Researcher: The binder covers a stretch of β-sheet and an adjoining loop on the small ribosomal subunit protein bS6 from Sediminispirochaeta.

The target sequence is MRTYELTTIFKMSDEEFSKGKEFVSAELEKAGATIKSQEDKGIREFAYPIKKEKRGRYLYLETELNPAKVIDLERAFLLSDSVLKFLFVKKES

The starting minibinder, 90 residues long, is MLKEFRQKFTEAYLVYVSNPKFKGYRPNLKKILESAVKFSDEYAKSGSQSLIDEFRDFLNGIVSSYDESNPLVEFAKGGLELLSELEASR

How do they meet?

Modeller: All structures and binding outcomes here come from computation, not from experiment. The binder's first helix lies across the target's sheet, with polar contacts to target Glu5, Glu39, Lys41 and Arg44 and packing around target Leu87. The end of that helix and the following loop gather around target Tyr48. Each trial mutates the template, the best binder so far.

Researcher: The first trial changes Leu33 to Val in the second helix, where the leucine just grazes target Leu87. What happens?

Modeller: Predicted affinity is much lower. The valine only brushes target Val89, and binder Lys21 and Asp41 lose contacts with target Tyr48 and Glu92. Binder Arg6 and Arg26 end up near target lysines, which share their charge. Leucine may help hold the binder's helices in position.

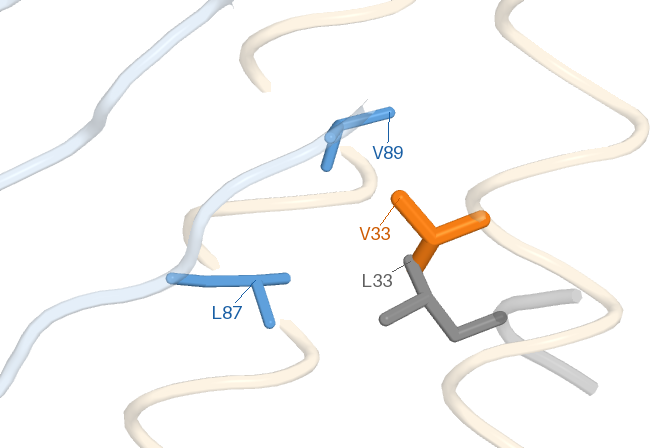
Leu33 to Val near target Leu87 and Val89, with the old side chain gray, the new one orange and target residues blue. Each close-up shows one of several predicted models, with close polar atoms joined by dashes; a bond that most other predictions lack is treated as absent in the text.

Researcher: What about Glu11 to Asp? This first-helix glutamate forms a salt bridge with target Arg44 and packs against target Tyr58.

Modeller: That is predicted to be severely damaging, and no reliable bound arrangement emerges. Aspartate keeps the charge but is one carbon shorter, so reach probably matters here.

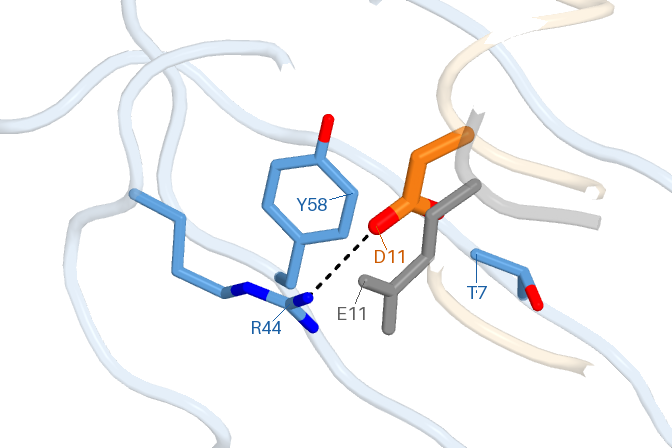
Glu11 to Asp, with target Thr7, Arg44 and Tyr58.

Researcher: Suppose we pair Glu11 to Met with Tyr16 to Phe. Glu11 has that salt bridge, and Tyr16 rests against target Tyr48.

Modeller: The pair comes out ahead in the prediction and becomes the template. Met11 lies against target Lys41, Arg44 and Tyr58, while Phe16 stays on Tyr48. A long, nonpolar side chain may make up for the salt bridge by covering the ring and the hydrocarbon stems of the basic residues, though neither mutation can be credited alone.

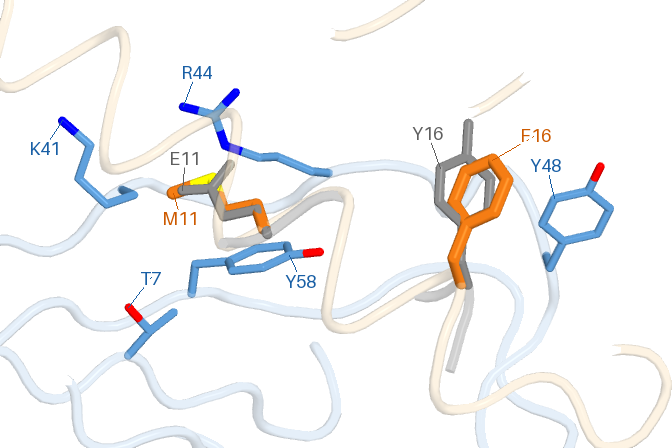
Glu11 to Met and Tyr16 to Phe, with target Lys41, Arg44, Tyr48 and Tyr58.

Researcher: In the binder's loop, Phe22 also packs against target Tyr48. How does Phe22 to His fare?

Modeller: It is expected to reduce affinity sharply, and the complex has no dependable placement. Histidine is smaller and more polar, so it plausibly makes a poorer partner for the tyrosine ring.

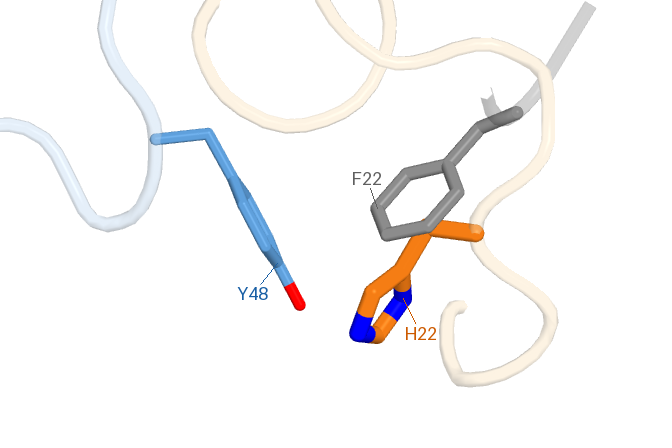
Phe22 to His beside target Tyr48.

Researcher: And Val15 to Trp? The valine sits late in the first helix, against target Phe46, Ala47 and Tyr48.

Modeller: It falls far behind in the prediction. Tryptophan touches Phe46 and Ala47 but misses Tyr48. Despite some gains elsewhere, binder Thr10, Leu14 and Phe16 each lose packing, which suggests that the bulky ring displaces the helix.

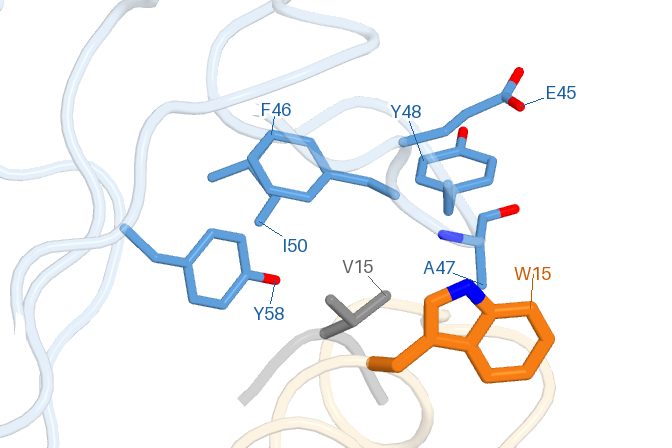
Val15 to Trp, with target Phe46, Ala47 and Tyr48.

Researcher: Take Glu4 to Arg with Met11 to Gly. Glu4 has no lasting target contact, while Met11 covers target Lys41, Arg44 and Tyr58.

Modeller: Together they are predicted to be highly damaging. Arg4 finds no partner either, and Gly11 scarcely reaches target Tyr58 and Tyr60. Glycine removes the packing side chain and tends to loosen helices, so it is the likelier cause.

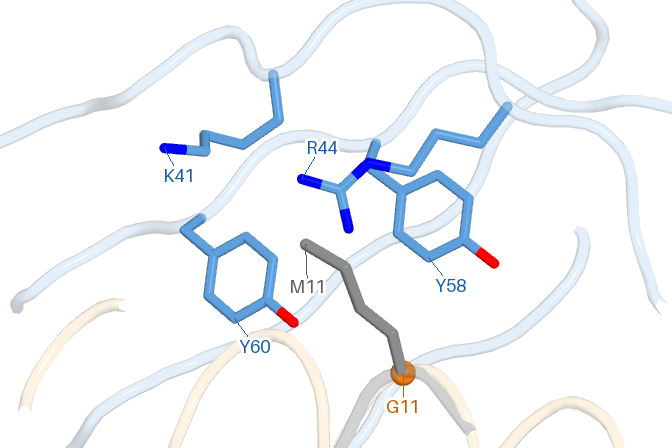
Met11 to Gly, with target Lys41, Arg44, Tyr58 and Tyr60.

Researcher: Now combine Arg6 to Lys, Gln7 to Leu, Phe22 to Trp and Val37 to Ile. Arg6 forms a salt bridge with target Glu5, and Gln7 hydrogen-bonds to target Lys41 and packs on Tyr60. Phe22 meets target Tyr48, and Val37 meets target Val89.

Modeller: Predicted affinity drops steeply, with no trustworthy model of the complex. Leucine cannot make the glutamine's hydrogen bond, and tryptophan may crowd the loop, but the mutations cannot be judged separately.

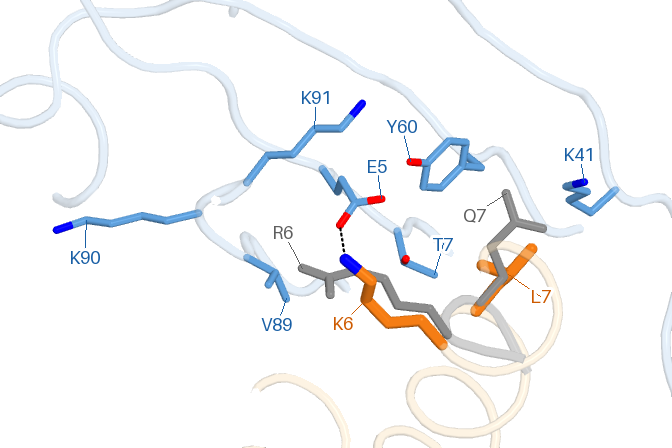
Gln7 to Leu and Arg6 to Lys, with target Glu5, Lys41 and Tyr60.

Researcher: What does Lys23 to Ala do? That lysine begins the second helix and has no regular target partner.

Modeller: It is predicted to be tolerated, with essentially no change, so the template stays. Alanine makes no steady contact either, consistent with a position outside the interface.

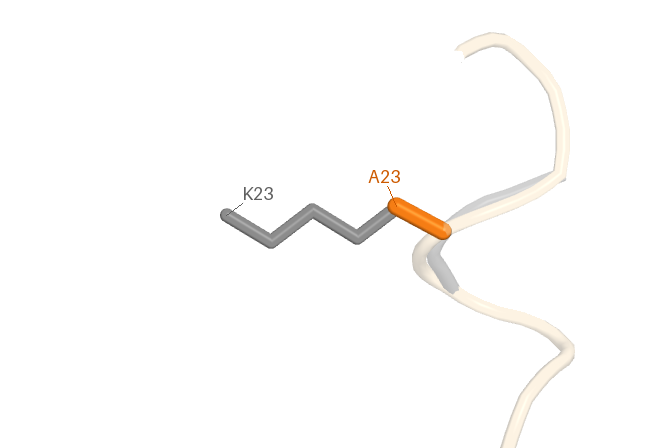
Lys23 to Ala, with no target residue close enough to be drawn.

Researcher: How about Thr10 to Val, in the first helix? The threonine packs against target Thr7.

Modeller: This mutation is expected to enhance affinity, and it joins the template. Valine keeps the Thr7 contact and also packs against target Leu87. It has nearly threonine's shape, with a methyl replacing the hydroxyl, which probably suits this largely nonpolar patch.

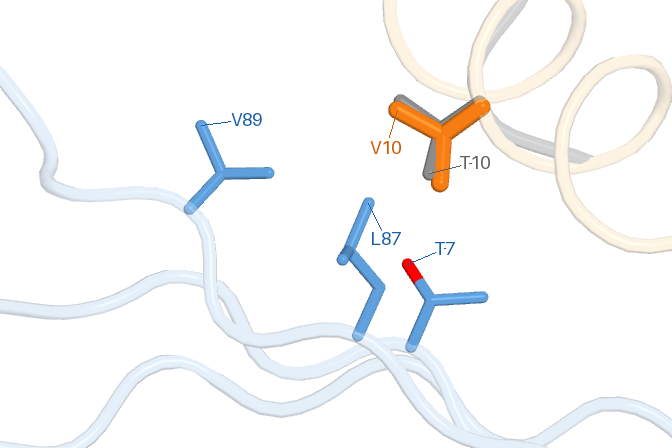
Thr10 to Val, with target Thr7, Leu87 and Val89.

Researcher: Consider Lys8 to Glu alongside Phe22 to His. Lys8 has no stable target contact, and Phe22 still leans on target Tyr48.

Modeller: The prediction puts this far behind, without a credible binding position. His22 alone did the same in an earlier template, so it may be sufficient explanation. We learn little about Glu8.

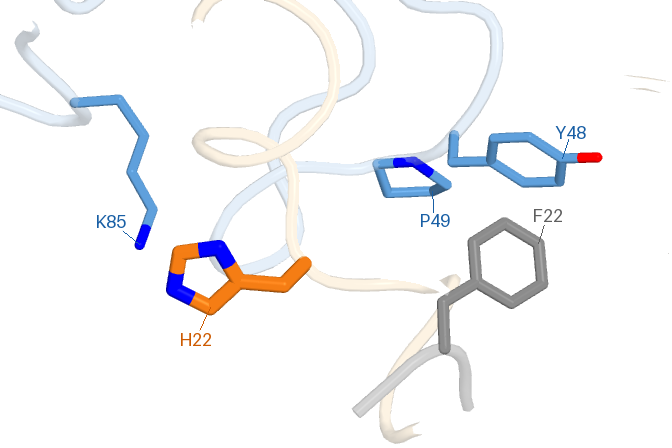
Phe22 to His near target Tyr48, Pro49 and Lys85, with the variant laid onto the earlier design's pose.

Researcher: What of Val10 to Tyr with Leu14 to Arg? Both touch target Thr7 and Leu87, and Leu14 also reaches target Ile9 and Phe86.

Modeller: They are expected to reduce affinity greatly, and the binder's placement becomes uncertain. A large ring and a charge both land on a close-fitting, mostly hydrophobic patch, and either could disrupt it.

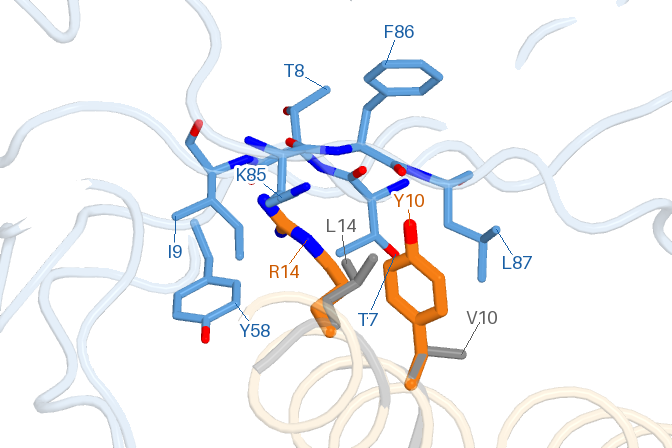
Leu14 to Arg and Val10 to Tyr near target Thr7, Ile9, Phe86 and Leu87, with the variant laid onto the earlier design's pose.

Researcher: Another trial combines Phe16 to Tyr, Asn19 to Pro, Val37 to Leu and Lys77 to Arg. Phe16 and the loop's Asn19 touch target Tyr48, and Val37 touches target Val89. Lys77, in the fourth helix, has no steady partner.

Modeller: The combination is predicted to be advantageous, and all four carry forward. The new residues keep the same partners, and Arg77 still has none. Binder Met11 and Ser18 even lose packing on target Lys41 and Lys85, so the contacts don't explain the gain. Proline might stiffen the loop, or leucine might fit more closely, but nothing isolates either.

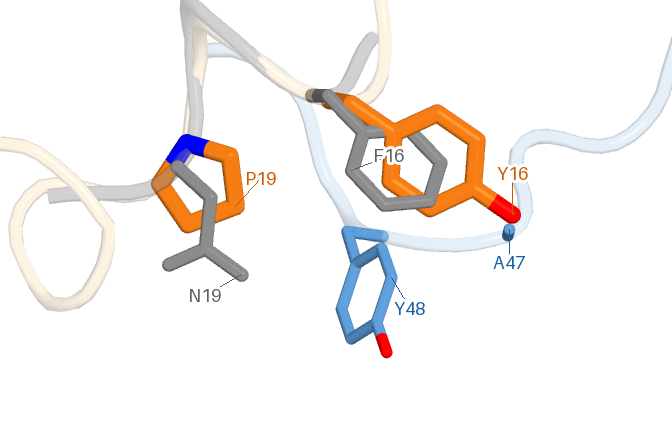
Phe16 to Tyr and Asn19 to Pro, with target Ala47 and Tyr48.

Researcher: And Leu14 to Phe with Lys21 to Glu? Leu14 nestles among target Thr7, Ile9, Phe86 and Leu87, while Lys21 only skims target Tyr48.

Modeller: Predicted affinity is far lower, and no convincing complex forms in the model. Phenylalanine is hydrophobic but may be too broad for leucine's place. The charge reversal at binder position 21 could also contribute.

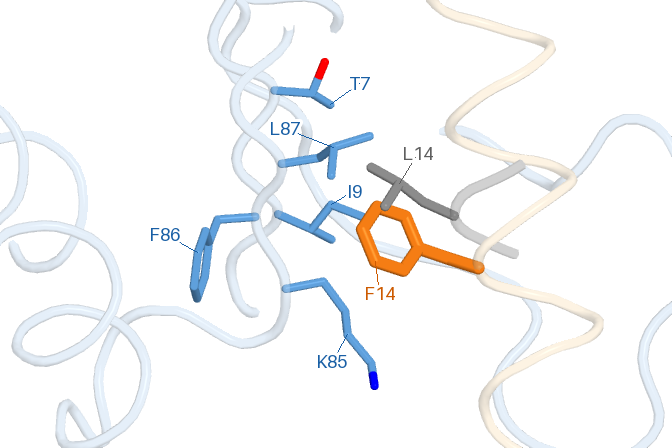
Leu14 to Phe, with target Thr7, Ile9, Phe86 and Leu87.

Researcher: What happens with Phe22 to Leu, replacing the ring that packs against target Tyr48?

Modeller: It comes out behind in the prediction. Leucine still packs on Tyr48, and binder Lys21 now does too. Compared with histidine, leucine seems to preserve the needed hydrophobic character, but phenylalanine's flat ring probably fits better.

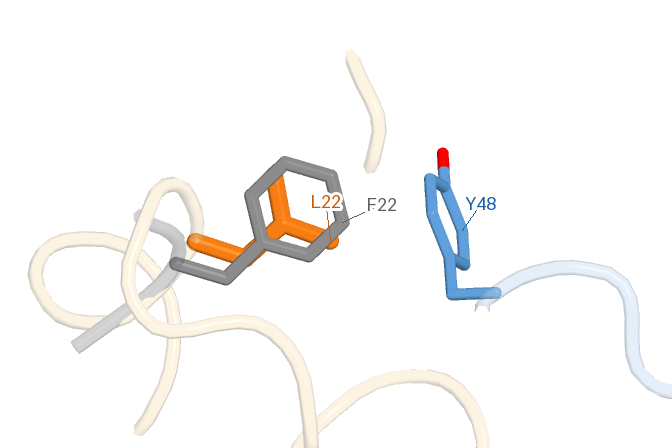
Phe22 to Leu beside target Tyr48.

Researcher: How does Val15 to Tyr do, at the position touching target Phe46, Ala47 and Tyr48?

Modeller: The mutation is predicted to be very damaging. Like tryptophan, tyrosine keeps Phe46 and Ala47 but loses Tyr48. Some contacts appear elsewhere, yet binder Val10 loses target Leu87 and binder Leu14 loses target Phe86. Again, a large ring seems to shift the helix.

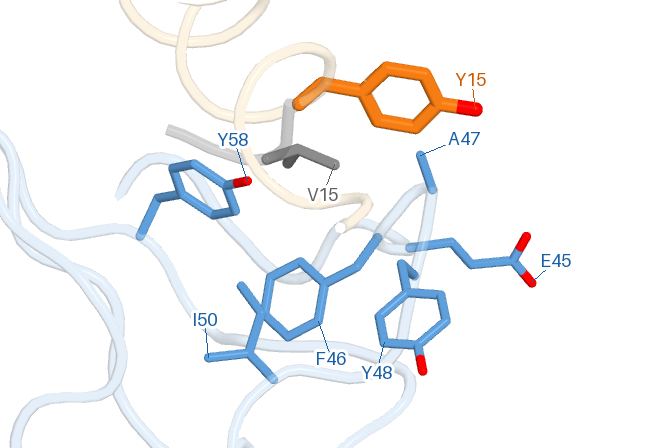
Val15 to Tyr, with target Phe46, Ala47 and Tyr48.

Researcher: What about Ser35 to Ala? This second-helix serine has no consistent contact with the target.

Modeller: Predicted affinity is about the same, and the mutation is not kept. Alanine also stays clear of the target, which probably explains the lack of effect.

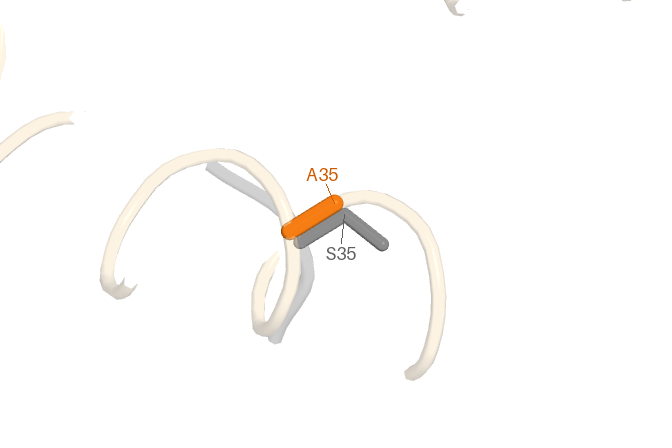
Ser35 to Ala, with no target residue near enough to be drawn.

Researcher: Take Met11 to Glu, Lys21 to Asp, Leu29 to Phe and Leu37 to Ile. Met11 packs on target Arg44 and Tyr58, Lys21 grazes target Tyr48, Leu29 has no steady partner, and Leu37 touches target Val89.

Modeller: This set lands far behind in the prediction. Glu11 regains the Arg44 salt bridge, Ile37 keeps Val89, and neither Asp21 nor Phe29 holds a target contact. Binder Val15, Pro19 and Phe22 all lose their packing on target Tyr48. That loss probably matters most, though its cause among the four is unclear.

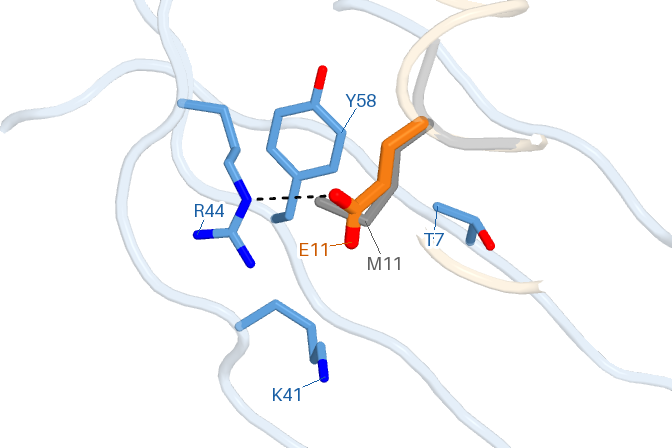
Met11 to Glu, with target Lys41, Arg44 and Tyr58.

Researcher: Which design is best overall?

Modeller: The template carrying Thr10 to Val, Glu11 to Met, Asn19 to Pro, Val37 to Leu and Lys77 to Arg, with its original Tyr16 restored. It comes out far ahead of the start in the prediction, with a confidently modelled interface.

Its sequence is MLKEFRQKFVMAYLVYVSPPKFKGYRPNLKKILESALKFSDEYAKSGSQSLIDEFRDFLNGIVSSYDESNPLVEFARGGLELLSELEASR

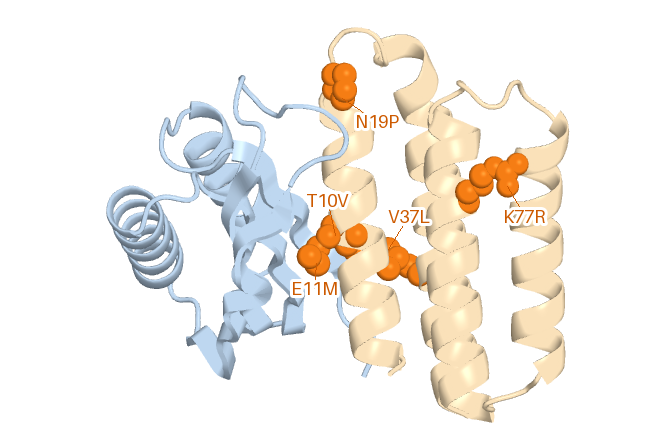
The final complex, with the target pale blue, the binder pale orange and side chains that differ from the start as orange spheres.

Researcher: So what does this target want from a binder?

Modeller: The predictions favor close, mostly nonpolar packing in two areas. On the sheet around target Thr7, Ile9, Phe86 and Leu87, they favor medium-sized aliphatic residues, binder Val10 and Leu14. Around target Tyr48, they favor a compact Val15 and the ring of Phe22, accompanied by an aromatic residue at 16, Pro19 and a hydrogen bond from binder Glu74.

Binder position 11 appears to need a long side chain reaching target Arg44 and Tyr58, and the best design uses methionine. That design also has Leu37 on target Val89 and retains polar contacts from binder Lys3, Arg6 and Gln7 to target Glu39, Glu5 and Lys41, respectively, though none was tested alone.

The predictions argue against large rings at binder position 15, short residues at 11, and replacing Phe22 or the supporting Leu33. Extra bulk at 10 and bulk or charge at 14 also look unfavorable, although that evidence comes only from combined mutations.